Engineer: The target is a bacterial zinc-finger domain-containing protein: MQIPIDKLKTMVRGVARTQEKEYSCDDVYQLLDEFTEAVAQGKDVAKLMPLVQQHLEMCPDCREEFEALLRVVRAAQPGA

The starting antibody Fv, numbered sequentially along each chain, is: VH: QVQLVQSGAEVKKPGASVKVSCKAFGYTFNYHAMHWVRQAPGQGLEWVGWIFPYNGQTRYAQKFQGRVTMTRDTSISTAYMELSRLRSDDTAVYYCARRNIFDIDDPDSWGQGTMVTVSS VL: DIQMTQSPSSVSASVGDRVTIACQASQYSRHSHNWYQQRPGKAPQLLIYKNEPANSGVPSRFSGSGSGTDFTLTINSLQPEDFATYYCQQDYSSSWTFGGGTKLEIK

The two are predicted to dock like this:
Amino acid sequence: MQIPIDKLKTMVRGVARTQEKEYSCDDVYQLLDEFTEAVAQGKDVAKLMPLVQQHLEMCPDCREEFEALLRVVRAAQPGA
Amino acid sequence: QVQLVQSGAEVKKPGASVKVSCKAFGYTFNYHAMHWVRQAPGQGLEWVGWIFPYNGQTRYAQKFQGRVTMTRDTSISTAYMELSRLRSDDTAVYYCARRNIFDIDDPDSWGQGTMVTVSS
Amino acid sequence: DIQMTQSPSSVSASVGDRVTIACQASQYSRHSHNWYQQRPGKAPQLLIYKNEPANSGVPSRFSGSGSGTDFTLTINSLQPEDFATYYCQQDYSSSWTFGGGTKLEIK
């Protein structure tokens, strides 16, 4: 379930260059922890990971998983 | 404040094409899907399709495949829907809409609608 | 394809009444029980998102409920400004599907 940062950077750069590709549910599930952590940290995730953002707008199942994970991540943050 | 401003009403003859524009304000246009929904007079809402402005990816309802093209110009935060080979039953108000999946107090915004009338 | 059956197609009620509008999806969905309100001559507005008020401005008299294929919109203590057409809506497989609508009229 955890993806090394270097793998994530490589995947995002490759997809951004093609611009015609989209992520599958499996692609998003592999990246969801990193996306959710970035959201919880207040980063501009739509700009950083636009194809994850795109998929979450399209796929209610993945969006539910994201929302559940975000609640968990926020509860674990210092000062939360 | 999020606002979607659409182009003005159009009157077209059967067989022509129409291109409706939707200019976005108050959010980062590139990173949110733009949906198009139409409503014939006295009828319900009918989804036409969407575009993701970042990469131009589209999805169209099967009914409109081959007749609709959705595009955008990210430099002016504007989405477009073009419908070709118009028929009288394409007479409807056409709306653009954006949904925000991250903020319950900013869930979605709709344009004011563009009336397209197709008549002989 | 998902089909949404919405009932009733119209309802006539008095101020203060409780009104319930039903929607049935042709396939199971646990995620997208949404409702739109459309006032005459206006664009639709999202009223209920995933059975919850869409924003802090939605009056507490509006509530969504249900699971699976059956979900409802309830309006408690109907007000004059609630005359509108209501649409159920689902996200499914990257598309939006709307019910046929329910027109709410005052007696």

Analyst: All structures and outcomes here are computed predictions, with no experimental testing behind them.

Engineer: The first trial pairs VH Y31N with VH F102L. Y31 rests against target A46, K47 and P50, and F102 against target F35, Q53 and F66. How would binding shift?

Analyst: It would probably strengthen, making this the current lead. VH N31 keeps target A46 and hydrogen-bonds to D44 and, through the backbone, Q53. VH L102 keeps the phenylalanine's partners and adds target V39. Leucine may fit this hydrophobic patch better, but either mutation could account for the gain.

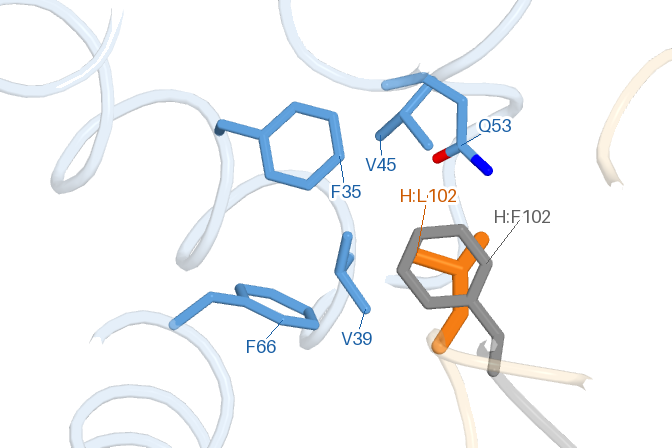
VH F102L, with the old side chain gray, the new one orange, and target F35, V39, V45, Q53 and F66 blue. The close-ups each come from a single predicted structure, whose polar contacts are dashed; the text follows the consensus of the predictions, so the two can differ.

Engineer: VH I101 lies against target L56, E57 and R63, while VH L102 occupies that patch. With VH I101R and L102G, does the antibody hold on as well as before?

Analyst: No, it is predicted to hold on far less well, and no reliable pose emerges. Removing one nonpolar side chain and putting a positive charge near target R63 could both hurt.

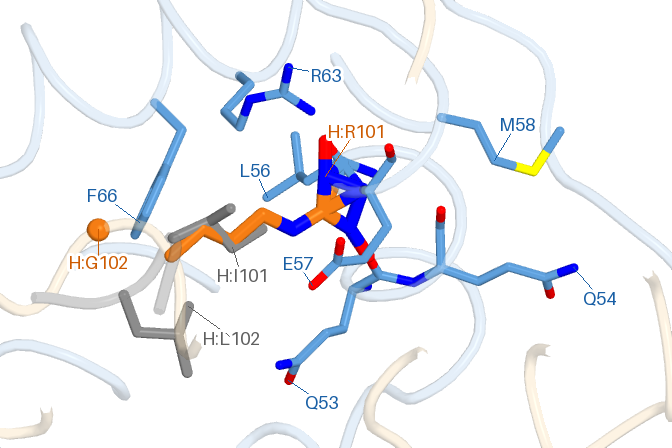
VH I101R and L102G among target residues including L56, E57, R63 and F66.

Engineer: What are VH Y54F and L102S likely to do to binding? Y54 touches target A46 and P50, and L102 the patch around target F35.

Analyst: Likely diminish it greatly. The new contacts are uncertain, but a small polar serine plausibly leaves the hydrophobic patch unfilled. The loss of the tyrosine hydroxyl cannot be judged separately.

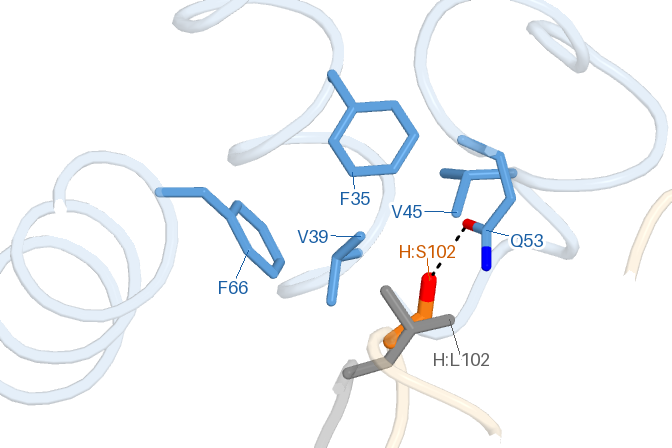
VH L102S beside target F35, V39, V45, Q53 and F66.

Engineer: Next come VH I101H and VL R30K. The isoleucine meets target L56, E57 and R63, and the arginine grazes target D61 and E64. Is the pair affinity-enhancing, affinity-reducing or neutral?

Analyst: Affinity-reducing, by prediction, with no dependable structure to inspect. The VL change preserves charge at a marginal contact, so suspicion falls on the more polar histidine, though it is not isolated.

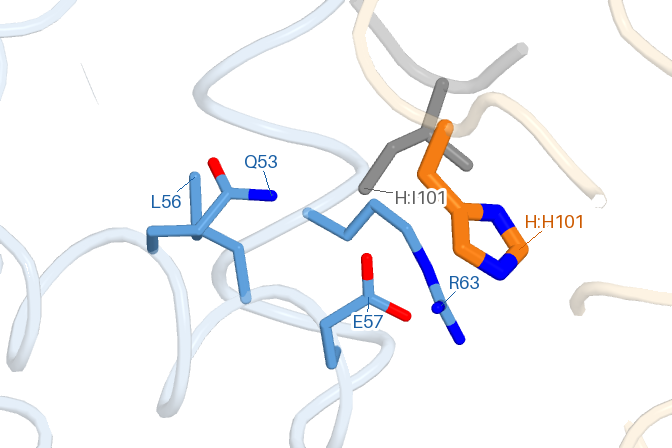
VH I101H beside target Q53, L56, E57 and R63.

Engineer: How would binding shift with VH Y54K and VL K50E? The tyrosine sits on target A46 and P50, and the lysine forms a salt bridge with target E67.

Analyst: It would likely weaken sharply. The pose is unresolved, but a glutamate facing target E67 would turn attraction into repulsion. Losing the tyrosine's packing may add to the cost.

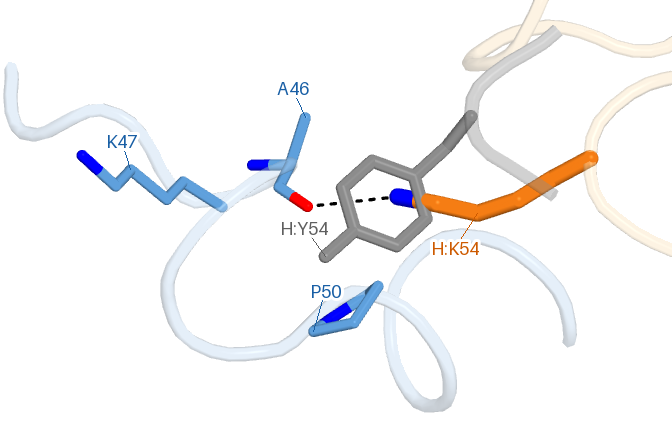
VH Y54K near target A46, K47 and P50.

Engineer: Take VH I101L alone, at the contact with target L56, E57 and R63. Does that variant hold on as well?

Analyst: No, it is expected to hold on less well, and its placement is uncertain. Leucine matches isoleucine in size and is similarly nonpolar, so the site seems sensitive to shape, perhaps preferring a branch close to the backbone.

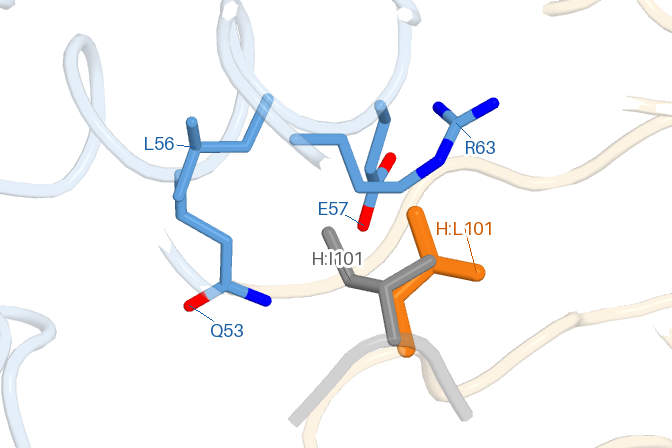
VH I101L with target Q53, L56, E57 and R63.

Engineer: VH H32 only brushes target Q53 and E57. What's VH H32K likely to do to binding?

Analyst: Likely diminish it, despite the nearby glutamate. There is no trustworthy pose to explain why. The histidine may help shape CDR-H1.

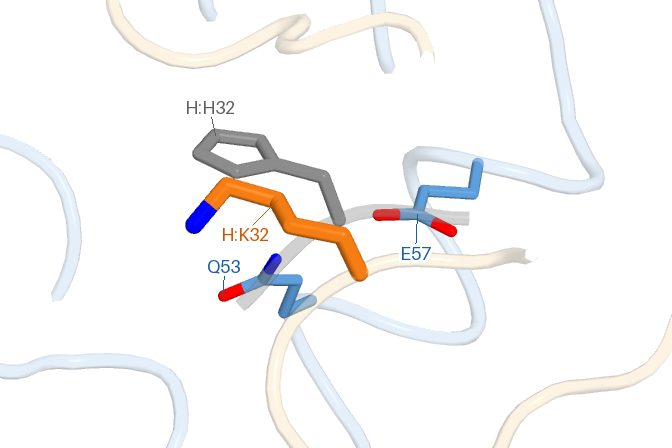
VH H32K near target Q53 and E57.

Engineer: Classify VH Q57N with VL S94N. The glutamine hardly reaches target Q54, while the serine touches target M58 and shares a backbone-to-backbone hydrogen bond with it.

Analyst: Predicted to be affinity-enhancing, so both join the current lead. VH N57 lies against target Q54 and hydrogen-bonds to it and to the K21 backbone. VL N94 keeps only the backbone bond, and VH A33 loses its backbone bond to target E57. The shorter amide at VH 57 may be better positioned, though the mutations are not separated.

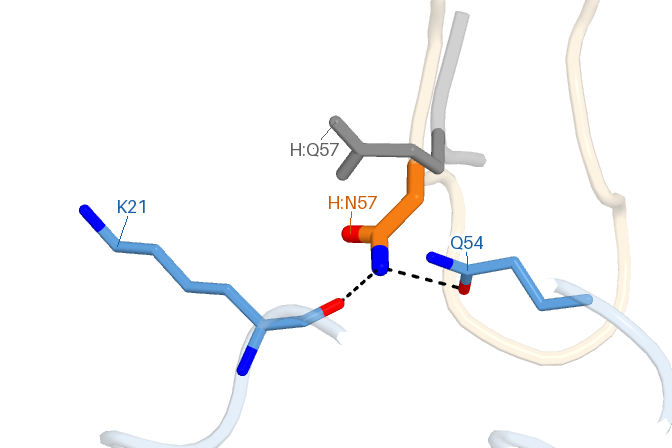
VH Q57N with target K21 and Q54.

Engineer: VH A33 now simply rests against target E57. How would binding shift with VH A33G?

Analyst: It would probably strengthen greatly, and this becomes the current lead. G33 restores the backbone hydrogen bond to target E57, which also gains a hydrogen bond from VH W50 and contact with VH F52. Removing the methyl group apparently lets the glutamate settle closer, outweighing the bonds VH N31 loses to target D44 and Q53.

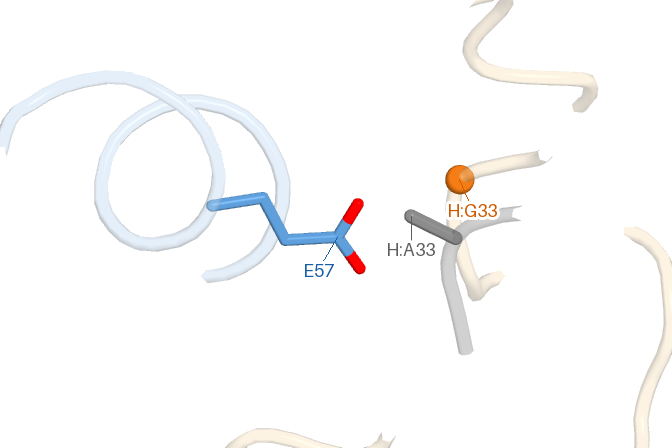
VH A33G beside target E57.

Engineer: VH Y54 now touches target P50 and L51. VL H31 contacts target P60, D61 and E64, hydrogen-bonding to both acids. With VH Y54V and VL H31N, does the antibody hold on as well?

Analyst: Yes, and even better in the predictions, so both enter the current lead. VH V54 only skims target A46 and P50, VL N31 touches and hydrogen-bonds to target E64, and VH N31 regains its backbone bond to target Q53. Both mutated sites lose contacts, so the gain has no clear explanation.

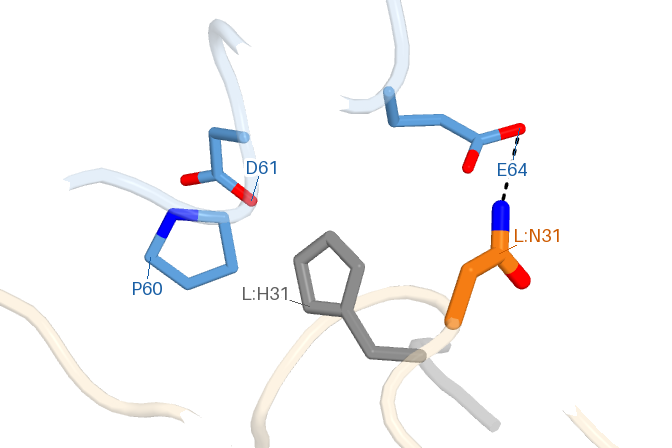
VL H31N with target P60, D61 and E64.

Engineer: What are VH V54Y and L102I likely to do? V54 makes only that light contact, and L102 now sits against target F35, V45 and F66.

Analyst: Likely little or nothing, so the current lead stays. VH Y54 returns to target P50 and L51, while VH I102 adds target V39 and Q53. The patch seems to accept either aliphatic side chain, unless opposing effects cancel.

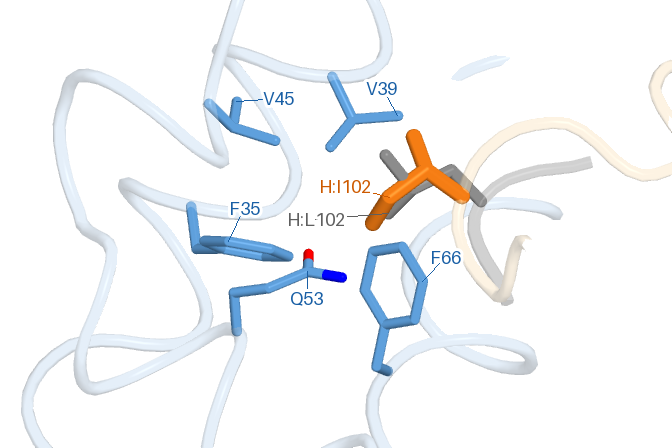
VH L102I among target F35, V39, V45, Q53 and F66.

Engineer: Classify VH L102Y alone, starting from the same contacts with target F35, V45 and F66.

Analyst: Strongly affinity-reducing, as modelled. Yet the tyrosine keeps those partners, adds target V39 and Q53, hydrogen-bonds to Q53 and makes a backbone bond with R74. Contacts alone do not explain the loss. Since phenylalanine occupies this site in the starting design, the cost may lie in fitting and burying the hydroxyl along with the ring.

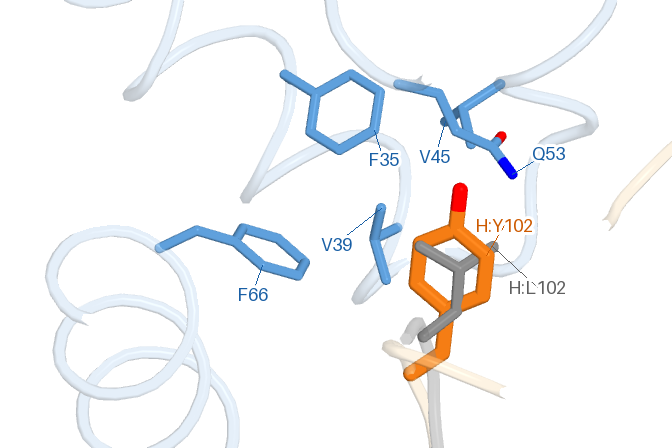
VH L102Y among target F35, V39, V45, Q53 and F66.

Engineer: How would binding shift with VH G33A and F52M? G33 has its backbone bond to target E57, and F52 spans target A46, P50, Q53 and Q54.

Analyst: It would likely weaken a great deal. Both new residues merely graze target E57, and VH W50 loses its packing against target Q54 and E57. This undoes a favorable glycine substitution and removes a broad aromatic surface, so both changes plausibly contribute.

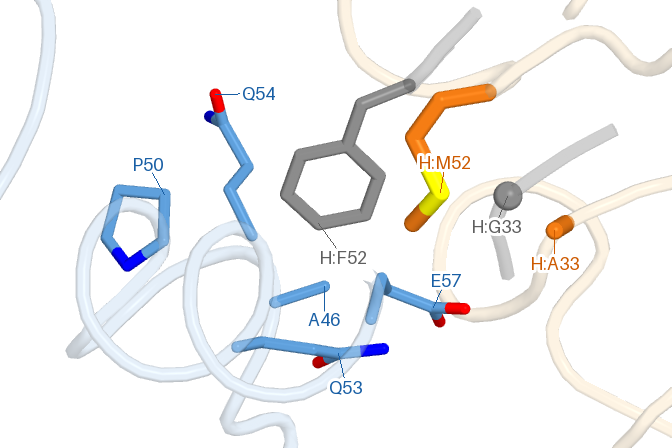
VH F52M and G33A with target A46, P50, Q53, Q54 and E57.

Engineer: VH H32 lightly touches target Q53 and E57, as VL S29 does target P60. Does a variant with VH H32L and VL S29I hold on as well?

Analyst: No, its predicted hold is much weaker. VH L32 remains marginal, VL I29 has no lasting target contact, and VL N31 loses its hydrogen bond to target E64. The original residues may support their loops, which would also fit the VH H32K result.

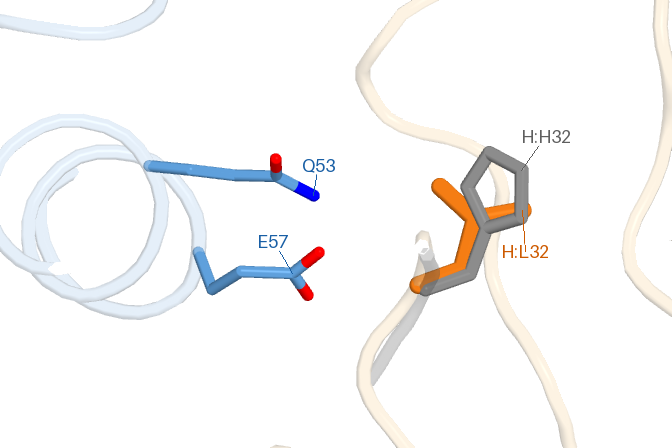
VH H32L near target Q53 and E57.

Engineer: What are VH N31I and N55Y likely to do? N31 touches target A46 and has a backbone bond with Q53, while N55 hydrogen-bonds to target Q54.

Analyst: Likely diminish binding severely. VH I31 keeps only target A46, and VH Y55 lies against target K21, P50 and L51 without the Q54 bond. The added bulk may be a poor substitute for those polar contacts, but neither mutation can be singled out.

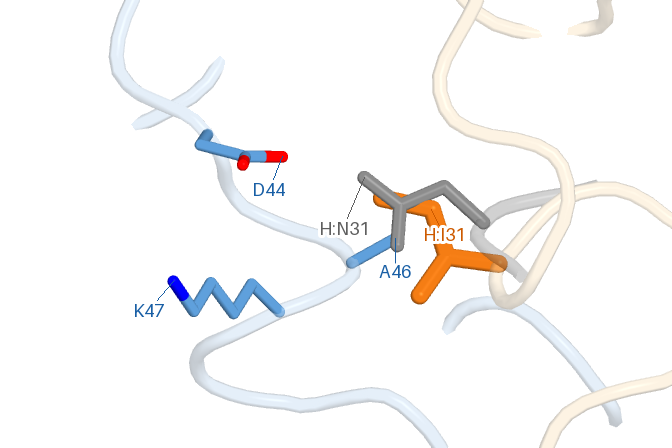
VH N31I near target D44, A46 and K47, with the old binder laid onto the new pose.

Engineer: Classify VH N31V with VH V54L. N31 again starts at target A46 and Q53, and V54 just reaches target A46 and P50.

Analyst: Neutral in the predictions, leaving the current lead unchanged. VH V31 contacts target A46 and K47 without the Q53 bond, VH L54 meets target P50, and VH N57 loses target Q54. New packing may offset the losses. This tolerance of valine hints that VH N55Y is the costlier change in the previous trial.

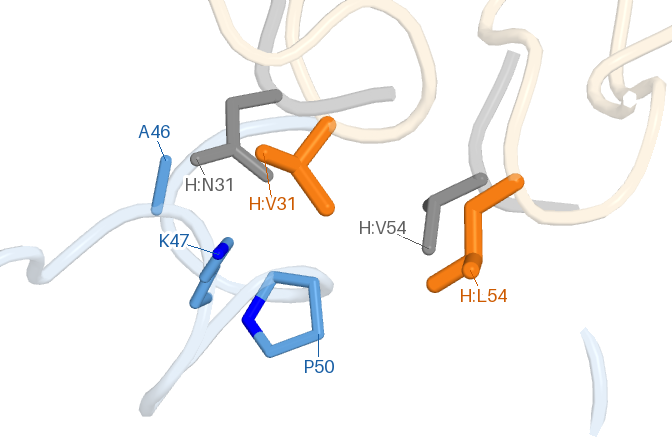
VH N31V and V54L near target A46, K47 and P50, with the old binder overlaid on the new pose.

Engineer: How would binding shift with VL S93T and N94L? S93 brushes target M58 and P60, and N94 bonds backbone to backbone with target M58.

Analyst: It would likely weaken. VL T93 makes no stable target contact, and VL L94 leans on target M58 but loses the hydrogen bond. The pair may move the CDR-L3 backbone out of position.

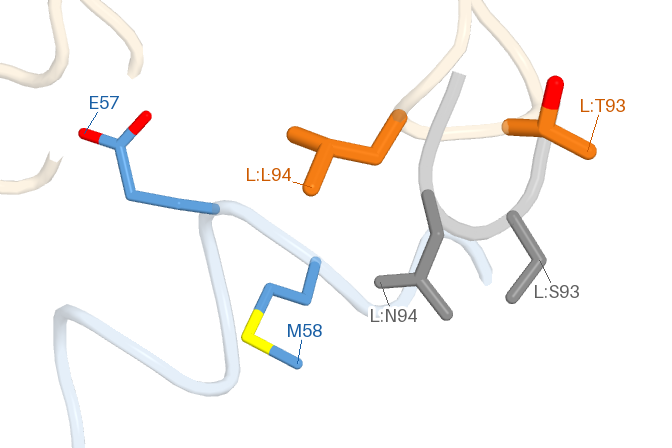
VL N94L and S93T near target E57 and M58, with the old binder superimposed on the new pose.

Engineer: Which design comes out best overall?

Analyst: The current lead, with VH Y31N, A33G, Y54V, Q57N and F102L, plus VL H31N and S94N. It is predicted to bind far better than the start, with a confidently modelled interface: VH: QVQLVQSGAEVKKPGASVKVSCKAFGYTFNNHGMHWVRQAPGQGLEWVGWIFPVNGNTRYAQKFQGRVTMTRDTSISTAYMELSRLRSDDTAVYYCARRNILDIDDPDSWGQGTMVTVSS VL: DIQMTQSPSSVSASVGDRVTIACQASQYSRNSHNWYQQRPGKAPQLLIYKNEPANSGVPSRFSGSGSGTDFTLTINSLQPEDFATYYCQQDYSNSWTFGGGTKLEIK

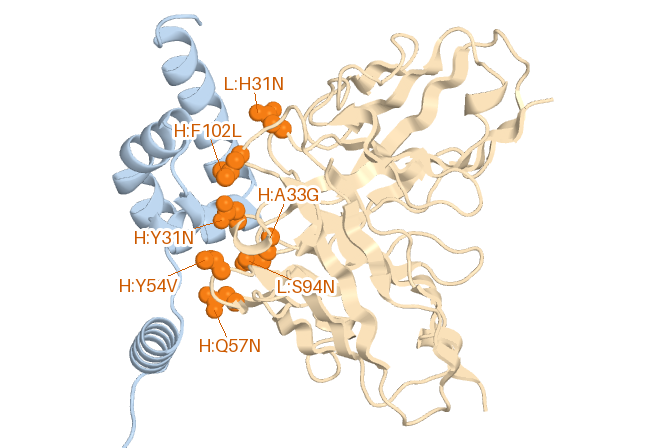
The whole final complex, with the target pale blue, the binder pale orange, and side chains that differ from the start as orange spheres.

Engineer: What does this target want from a binder?

Analyst: The predictions favor aliphatic side chains in CDR-H3: isoleucine at VH 101 against target L56, E57 and R63, and leucine or perhaps isoleucine at VH 102 against target F35, V45 and F66. They favor glycine at VH 33 beside target E57. Aromatic VH W50 and F52 cover the surface around target Q54, and asparagines at VH 55 and 57 hydrogen-bond to that glutamine. VH 31 and 54 appear more permissive.

The favored design also matches charges, pairing VH R59 with target E22, VL R30 with target E65, VL K50 with target E64 and E67, and VL D91 with target R63. VL N31 hydrogen-bonds to target E64, and the VL N94 backbone to target M58.

The predictions argue against tyrosine at VH 102, lysine at VH 32, and even leucine at VH 101. Less directly, paired mutations warn against tiny or polar residues at VH 102, losing the VH F52 ring, bulk at VH 55, and reversing the charge at VL 50.